Mutating a nanobody against carp interleukin 17-like protein

Target, the interleukin 17-like protein of Cyprinus carpio: MLLISGLSSADYKCSTCNCTAAEFQSVAINLGIPILNKGISKTSLSPWTYDCAVDIDRIPMFICNAVCDKSCIKLVHAKPAGIKVRINTFRRYPCSNGSYRLSKEDYNLIVGCTCII

Starting nanobody (both chains are numbered sequentially): QVQLQESGGGLVQPGGSLRLSCIASGRTSDTDFYGWFRQVPGKERTFVSGIWLDDDVKYYVNSVKGRFTISRDRAKNTVYLQMNSLKPEDTAVYYCAAVEGGQPVIYWGQGTQVTVSS

Computed backbone of the complex, before any changes:
Amino acid sequence: MLLISGLSSADYKCSTCNCTAAEFQSVAINLGIPILNKGISKTSLSPWTYDCAVDIDRIPMFICNAVCDKSCIKLVHAKPAGIKVRINTFRRYPCSNGSYRLSKEDYNLIVGCTCII
Amino acid sequence: QVQLQESGGGLVQPGGSLRLSCIASGRTSDTDFYGWFRQVPGKERTFVSGIWLDDDVKYYVNSVKGRFTISRDRAKNTVYLQMNSLKPEDTAVYYCAAVEGGQPVIYWGQGTQVTVSS
């Protein structure tokens, strides 16, 4: 049934104008459960905070990106750099019949920070 | 499963404040997220604010940032939405929502009406 999450064997649901708002919202919220490592973010030699955003037309609805601190701890010649992971996101578009279709979009997620020279 | 009961809605003038409450009961141990949605007749129910229970990470749509504050009382299983600087466009039925991890469903309360008008 769900298009992207794979909770069932359904695929191609929402590839055409065949999704309701309720179906979209259920998937977008459930896949948007943030997995944050706040312990490591503060103890890293390149510490970071999280910048979390909401997009009501995106799966996942919630995305948190790491934002590096300005400098590395105790590593004078190193500088912070974000660790990027490419993930798939999906954006809904309204159809004339009041339903929705999804379009796949790439997203560069910053999952943490490290020190580089 | 979780059961949700909203309260605190009412009629208020522009610029006024209201505090919505949502009491969660039944089986709450699997809940990962509580949120507030709102709905105007003829339109879809849309997200307003939410809180993830693991670290109390809070979310707001841009139209309410700085005016609305979500919070919770863990001891009372209650989620609050403090709504300040209310505008006529905030008029809607407000619903409490809960999401359990790994469940493809949103659990809803019955809703509470908020009306902002002079």

All structures and binding effects here are computed from modelled interfaces, not measured.

Round 1 mutates the binder's phenylalanine 33 to tyrosine, aspartate 55 to alanine, proline 104 to isoleucine and valine 105 to isoleucine. This form is predicted to grip the target less tightly. Originally, Phe33 in CDR1 rests on target Ile29 and Phe62, Asp55 in CDR2 meets target Lys38, and both CDR3 residues form backbone hydrogen bonds with target Ser26. The variant has no reliable pose, so the starting design remains the current lead.

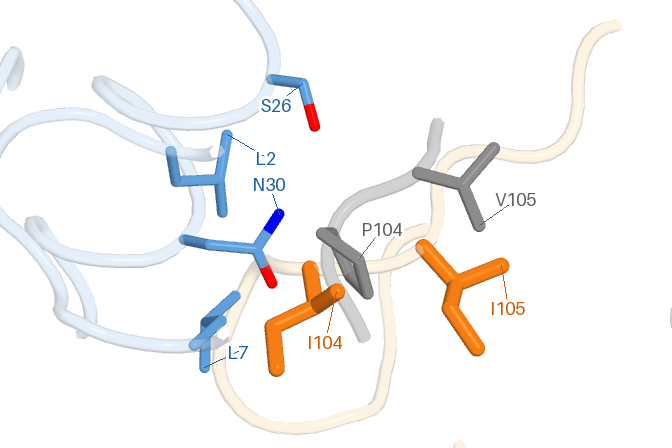
Proline 104 and valine 105 to isoleucine, overlaid near target Ser26 and Asn30, with old side chains gray, new ones orange and target residues blue. In every panel, a dashed line is a polar contact in that particular model; some don't hold up in repeat predictions, and the text doesn't count them.

Round 2 changes valine 57 to alanine, tyrosine 59 to isoleucine, valine 99 to methionine and glycine 101 to phenylalanine. The predicted verdict is a loss. In CDR2, Tyr59 covers target Cys52, Val54, Phe62 and Cys64, a nonpolar patch that may suit a ring better than isoleucine. The new pose is too uncertain to confirm this.

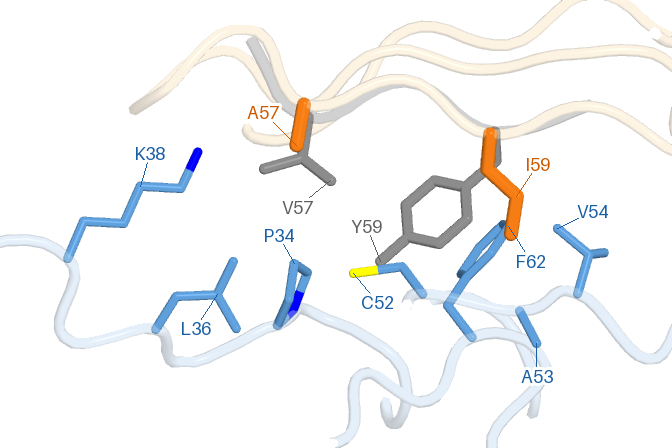
Tyrosine 59 to isoleucine and valine 57 to alanine, overlaid near target Leu36, Cys52 and Phe62.

Round 3 combines valine 57 to threonine, glutamine 103 to glutamate, proline 104 to lysine and isoleucine 106 to threonine. Relative to the current lead, the predicted interaction is weaker. Ile106 in CDR3 lies against target Gln25, Ser26 and Ile29, where threonine would offer less nonpolar surface, but no dependable pose emerges.

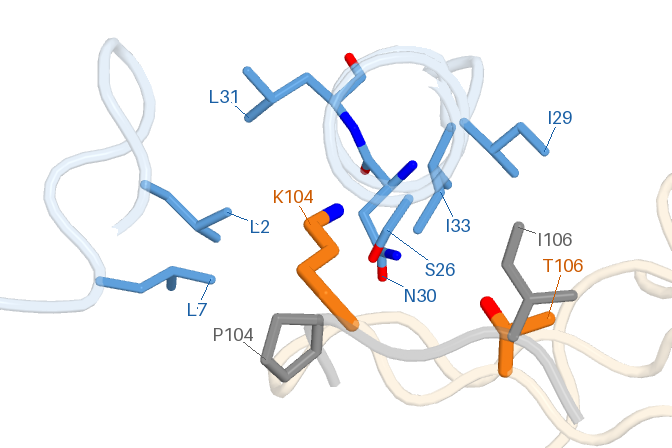
Proline 104 to lysine and isoleucine 106 to threonine, overlaid near target Ser26 and Ile29.

Round 4 pairs valine 57 to aspartate with isoleucine 106 to threonine. Predicted affinity decreases, and the pose is unresolved. Val57 only grazes target Leu36 and Lys38. Any attraction between aspartate and that lysine apparently fails to offset making two hydrophobic positions polar.

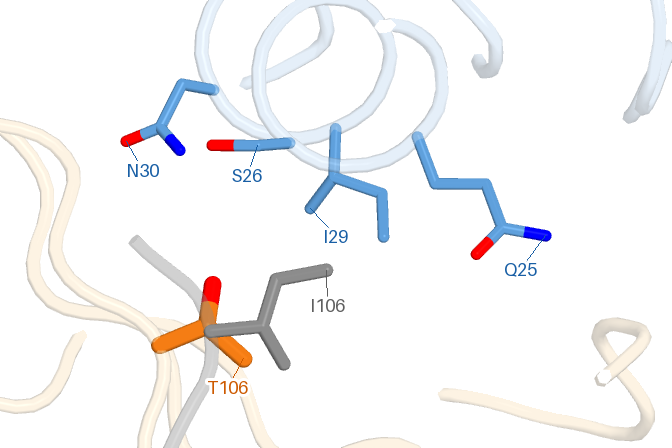
Isoleucine 106 to threonine, overlaid near target Gln25, Ser26 and Ile29.

Round 5 changes phenylalanine 33 to valine and glycine 102 to arginine. This form is expected to grip far less tightly. Valine may be too short to bridge target Ile29 and Phe62, while arginine adds bulk where CDR3 brushes target Asn30. With no settled pose, the two effects cannot be separated.

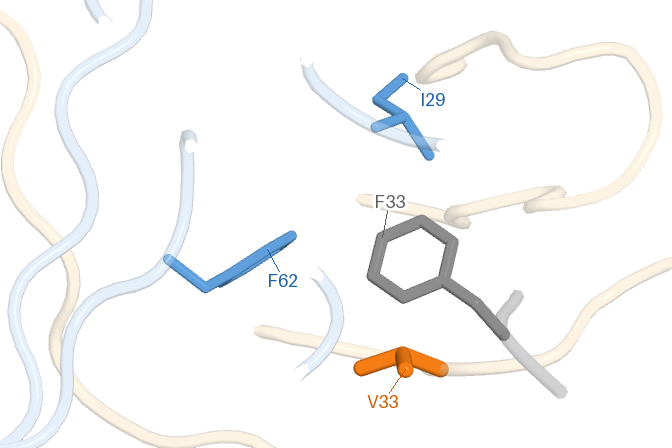
Phenylalanine 33 to valine, with target Ile29 and Phe62.

Round 6 tests aspartate 55 to asparagine and isoleucine 106 to arginine. The computed verdict is a large loss. The mutations remove a negative charge beside target Lys38 and introduce a positive one near hydrophobic target Ile29. Either could be costly, but the variant cannot be placed reliably.

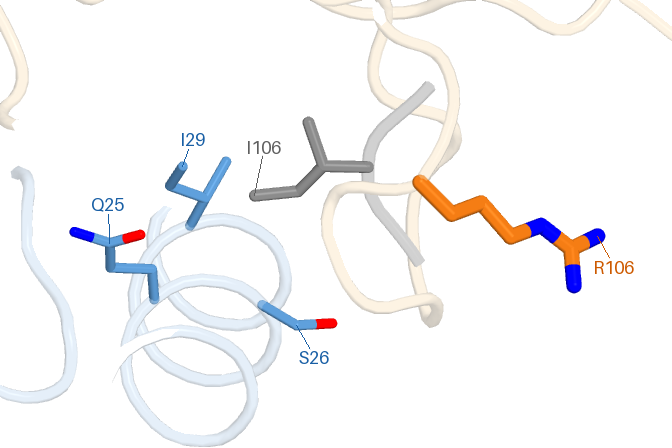
Isoleucine 106 to arginine, overlaid near target Gln25, Ser26 and Ile29.

Round 7 mutates aspartate 55 to tryptophan and valine 99 to tryptophan. Against the current lead, the modelled interaction is weaker. Trp55 extends its contacts from target Lys38 to Leu36 and Tyr50, and position 99 in CDR3 trades target Ile29 for Ile33. The binder shifts, gaining a salt bridge from its Asp32 to target Lys38, but its Phe47 and Tyr59 both leave target Phe62. The added bulk seems to displace more useful packing than it supplies.

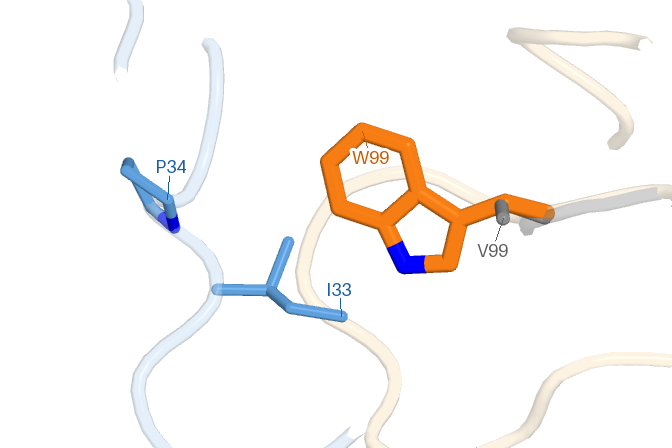
Valine 99 to tryptophan near target Ile33 and Pro34, with the old binder laid onto the new pose.

Round 8 changes tryptophan 52 to isoleucine and proline 104 to aspartate. Predicted affinity falls sharply. Trp52 in CDR2 spans target Gly32, Ile33, Pro34 and Phe62, and Pro104 may stiffen CDR3 beside target Ser26. No trustworthy pose shows which replacement matters.

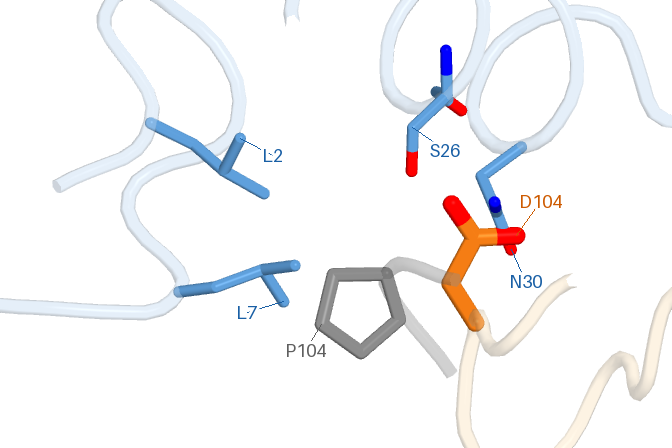
Proline 104 to aspartate, overlaid near target Ser26 and Asn30.

Round 9 combines tyrosine 59 to lysine and valine 99 to isoleucine. This form is predicted to hold the target less tightly. Isoleucine is a modest enlargement beside target Ile29, whereas lysine brings charge to the nonpolar patch around target Val54 and Phe62. Lysine is the likelier cause, although the pose is uncertain.

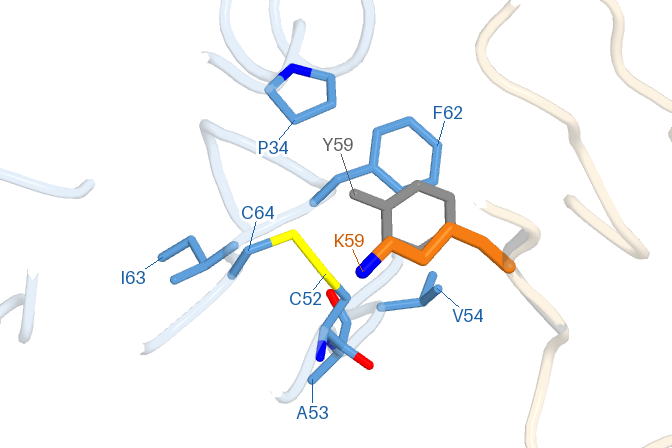
Tyrosine 59 to lysine, overlaid near target Val54, Phe62 and Cys64.

Round 10 tests proline 104 to isoleucine and isoleucine 106 to lysine. The predicted verdict is a large loss, without a dependable pose. As in round 6, position 106 carries a positive charge near target Ile29, which suggests a poor match without isolating it.

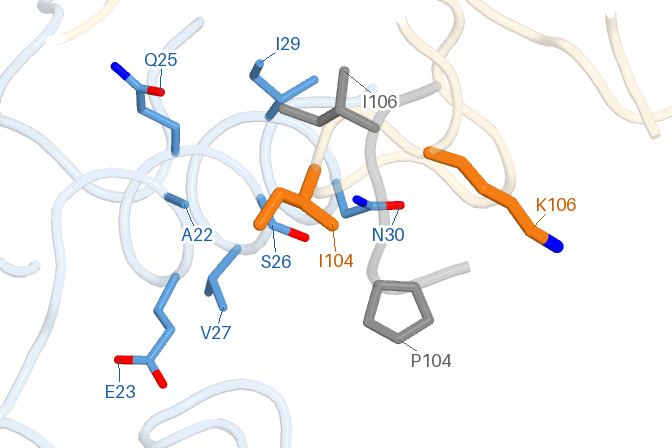
Proline 104 to isoleucine and isoleucine 106 to lysine, overlaid near target Ser26 and Ile29.

Round 11 mutates only phenylalanine 33 to isoleucine. Relative to the current lead, the computed interaction is far weaker, and the pose is unresolved. Since both residues are hydrophobic, the ring's shape and reach toward target Ile29 and Phe62 probably matter, as may its support of neighboring binder residues.

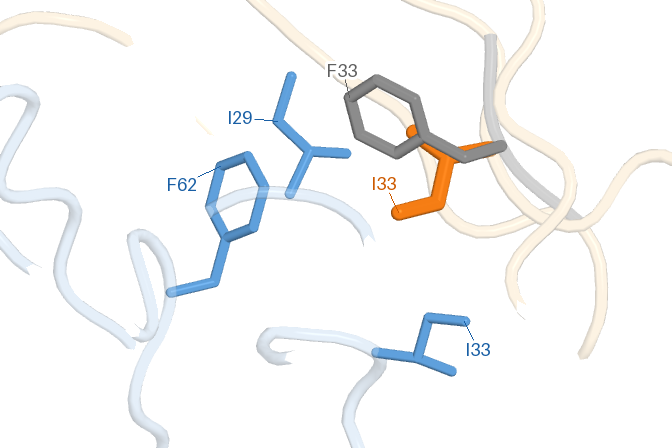
Phenylalanine 33 to isoleucine, overlaid near target Ile29, Ile33 and Phe62.

Round 12 combines tryptophan 52 to glutamate, aspartate 55 to serine, valine 99 to isoleucine and proline 104 to lysine. Predicted affinity decreases. The mutations alter contacts with the target's Gly32 to Pro34 loop, Lys38, Ile29 and Ser26 at once, and the uncertain pose leaves the cause open.

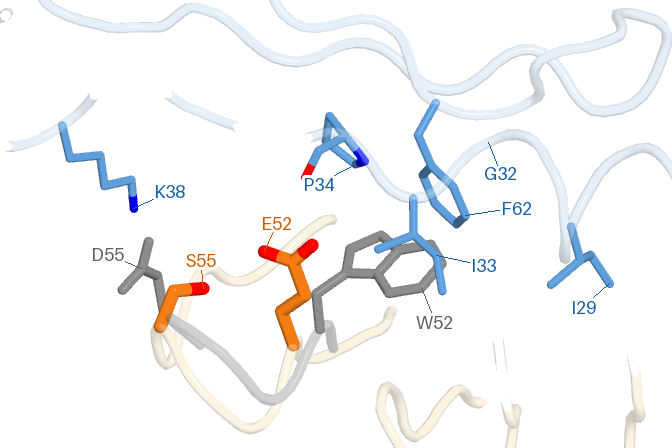
Tryptophan 52 to glutamate and aspartate 55 to serine, with target Ile33, Pro34 and Lys38.

Round 13 pairs tyrosine 59 to phenylalanine with valine 99 to isoleucine. This form is predicted to grip more tightly and becomes the current lead. Phe59 keeps target Val54, Phe62 and Cys64 while exchanging Cys52 for Pro34, which binder Val57 now also touches. Ile99 retains target Ile29 and adds Asn30. A ring without a hydroxyl and a slightly longer side chain plausibly fit better, though neither earns separate credit. Ile99 also appears in round 9, which points to lysine as the difficulty there.

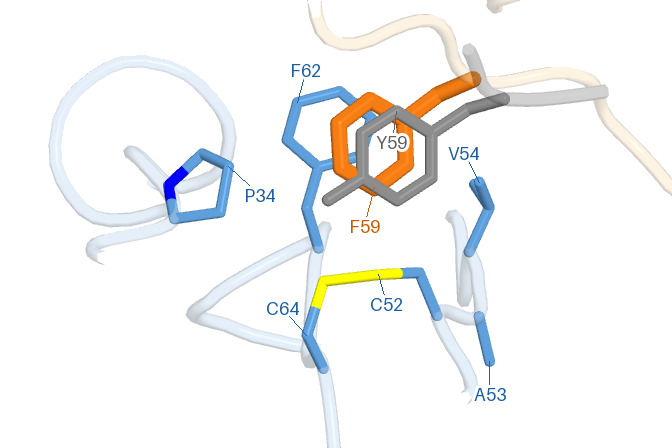
Tyrosine 59 to phenylalanine, with target Pro34, Val54, Phe62 and Cys64.

Round 14 changes phenylalanine 33 to leucine, valine 57 to methionine, valine 105 to isoleucine and isoleucine 106 to leucine. The modelled verdict is a loss. Met57 moves from target Pro34 to Leu36 and Cys52, and Leu106 from target Gln25 and Ser26 to Ile29. However, Leu33 makes no lasting contact, and position 105 loses its backbone hydrogen bond to target Ser26. These losses may outweigh a new salt bridge between binder Asp55 and target Lys38.

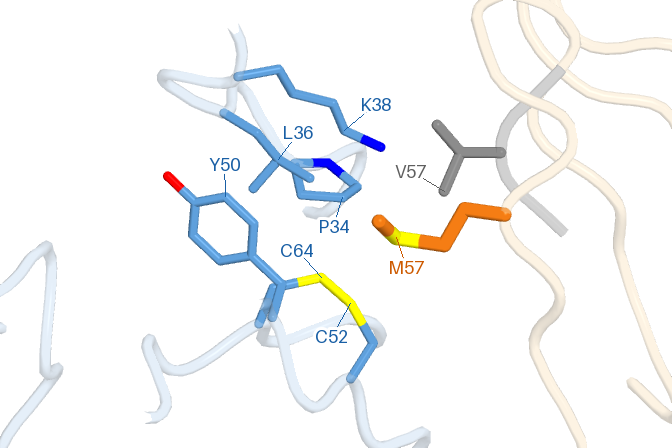
Valine 57 to methionine, with target Pro34, Leu36 and Cys52.

Round 15 mutates only tryptophan 52 to glutamate. The predicted interaction is stronger, making this variant the current lead. Glu52 keeps target Pro34 but gives up Ile29, Gly32, Ile33 and Phe62. Binder Phe33 gains target Ile33, and binder Pro104 gains target Met1. Removing the bulky ring may let neighbors settle, but the contacts do not clearly explain the gain. The same mutation accompanies a predicted loss in round 12, so its context matters.

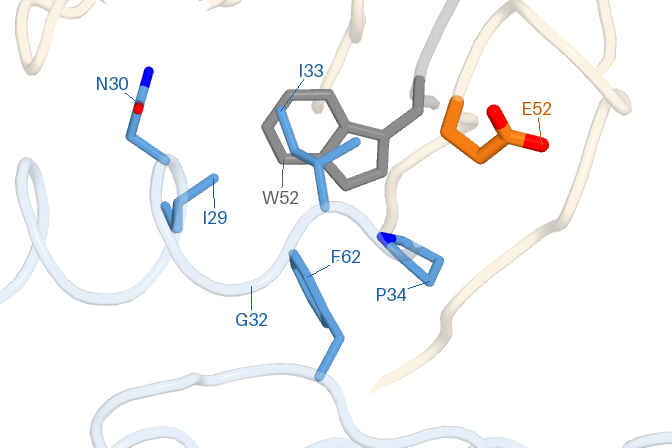
Tryptophan 52 to glutamate, with target Ile29, Ile33, Pro34 and Phe62.

Round 16 combines phenylalanine 59 to tyrosine, proline 104 to phenylalanine, valine 105 to lysine and isoleucine 106 to leucine. Predicted affinity drops steeply. Tyr59 loses target Cys64, Phe104 trades target Met1 for Asn30 and Leu31, and Lys105 contributes little contact. Leu106 leaves target Gln25 and Ser26 and only skims Ile29, while binder Gln103 loses its backbone hydrogen bond to target Asn30. CDR3 appears less well seated on this helix.

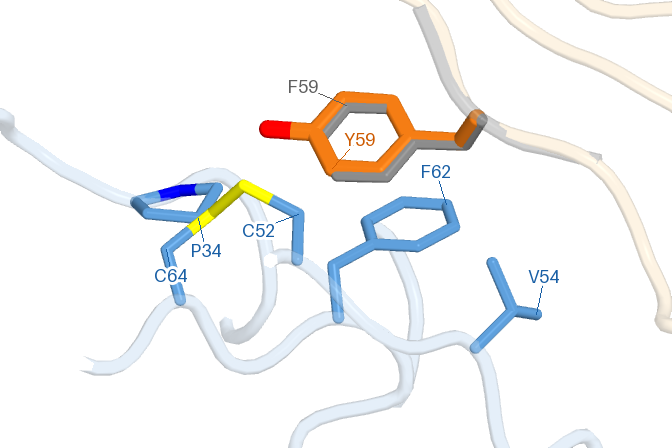
Phenylalanine 59 to tyrosine, with target Val54, Phe62 and Cys64.

Round 17 changes aspartate 55 to threonine, valine 57 to isoleucine, glycine 101 to tyrosine and proline 104 to lysine. This form is predicted to grip more tightly and becomes the current lead. Thr55 adds a backbone hydrogen bond with target Lys38, and Ile57 turns glancing contacts into packing on target Leu36, Cys52 and Cys64. Previously unengaged, position 101 now lies on target Asn30 and Gly32, and binder Gly102 bonds to the backbone of target Asn30. Lys104 keeps the bond to target Ser26. These additions seem to outweigh binder Phe33 leaving target Ile29 and Ile33, though no single mutation can be credited.

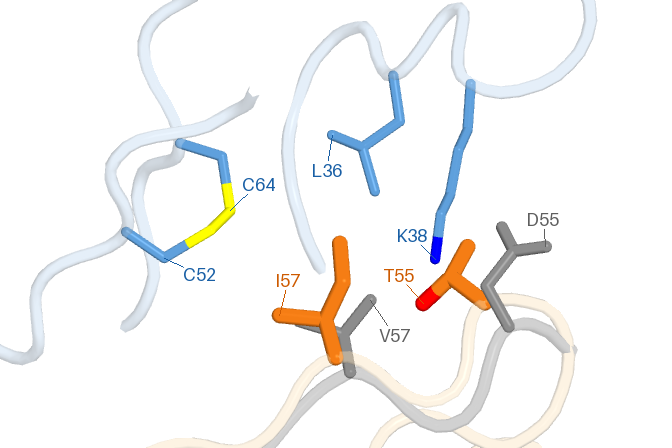
Valine 57 to isoleucine and aspartate 55 to threonine, with target Leu36, Lys38, Cys52 and Cys64.

The best design overall carries the mutations of rounds 13, 15 and 17. It has a confidently modelled interface and is predicted to bind far better than the start.

Final sequence: QVQLQESGGGLVQPGGSLRLSCIASGRTSDTDFYGWFRQVPGKERTFVSGIELDTDIKFYVNSVKGRFTISRDRAKNTVYLQMNSLKPEDTAVYYCAAIEYGQKVIYWGQGTQVTVSS

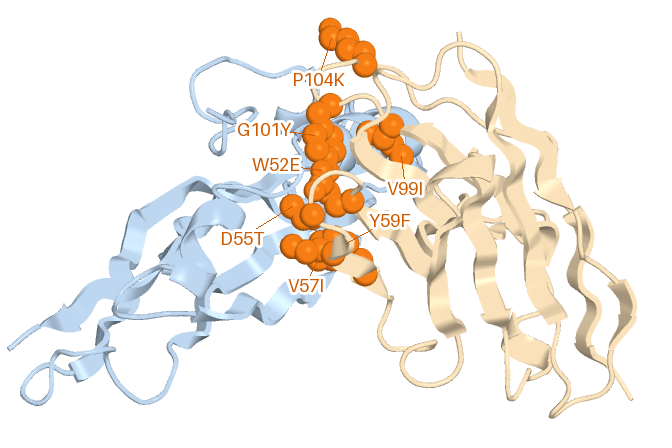
The final complex, with the target pale blue, the binder pale orange and the mutated side chains as orange spheres.

The predictions favor nonpolar cover for the target's strands around Cys52, Val54, Phe62 and Cys64, supplied by binder Phe33, Phe47, Ile57 and Phe59. Along the target helix bearing Ser26, Ile29 and Asn30, they favor hydrophobic binder residues at 37, 99 and 106, with backbone hydrogen bonds from 102 to 104. Glutamate is preferred to tryptophan at binder position 52, while Thr55 and Tyr101 are supported only in combination. The binder's framework retains untested polar anchors, Glu44 to target Arg92 and Tyr100, and Arg45 to target Gln25.

The clearest thing to avoid is replacing the binder's ring at 33 with an aliphatic residue such as isoleucine. Less directly, the predictions disfavor nonaromatic residues at 59, polar or charged ones at 57 and 106, and paired tryptophans at 55 and 99.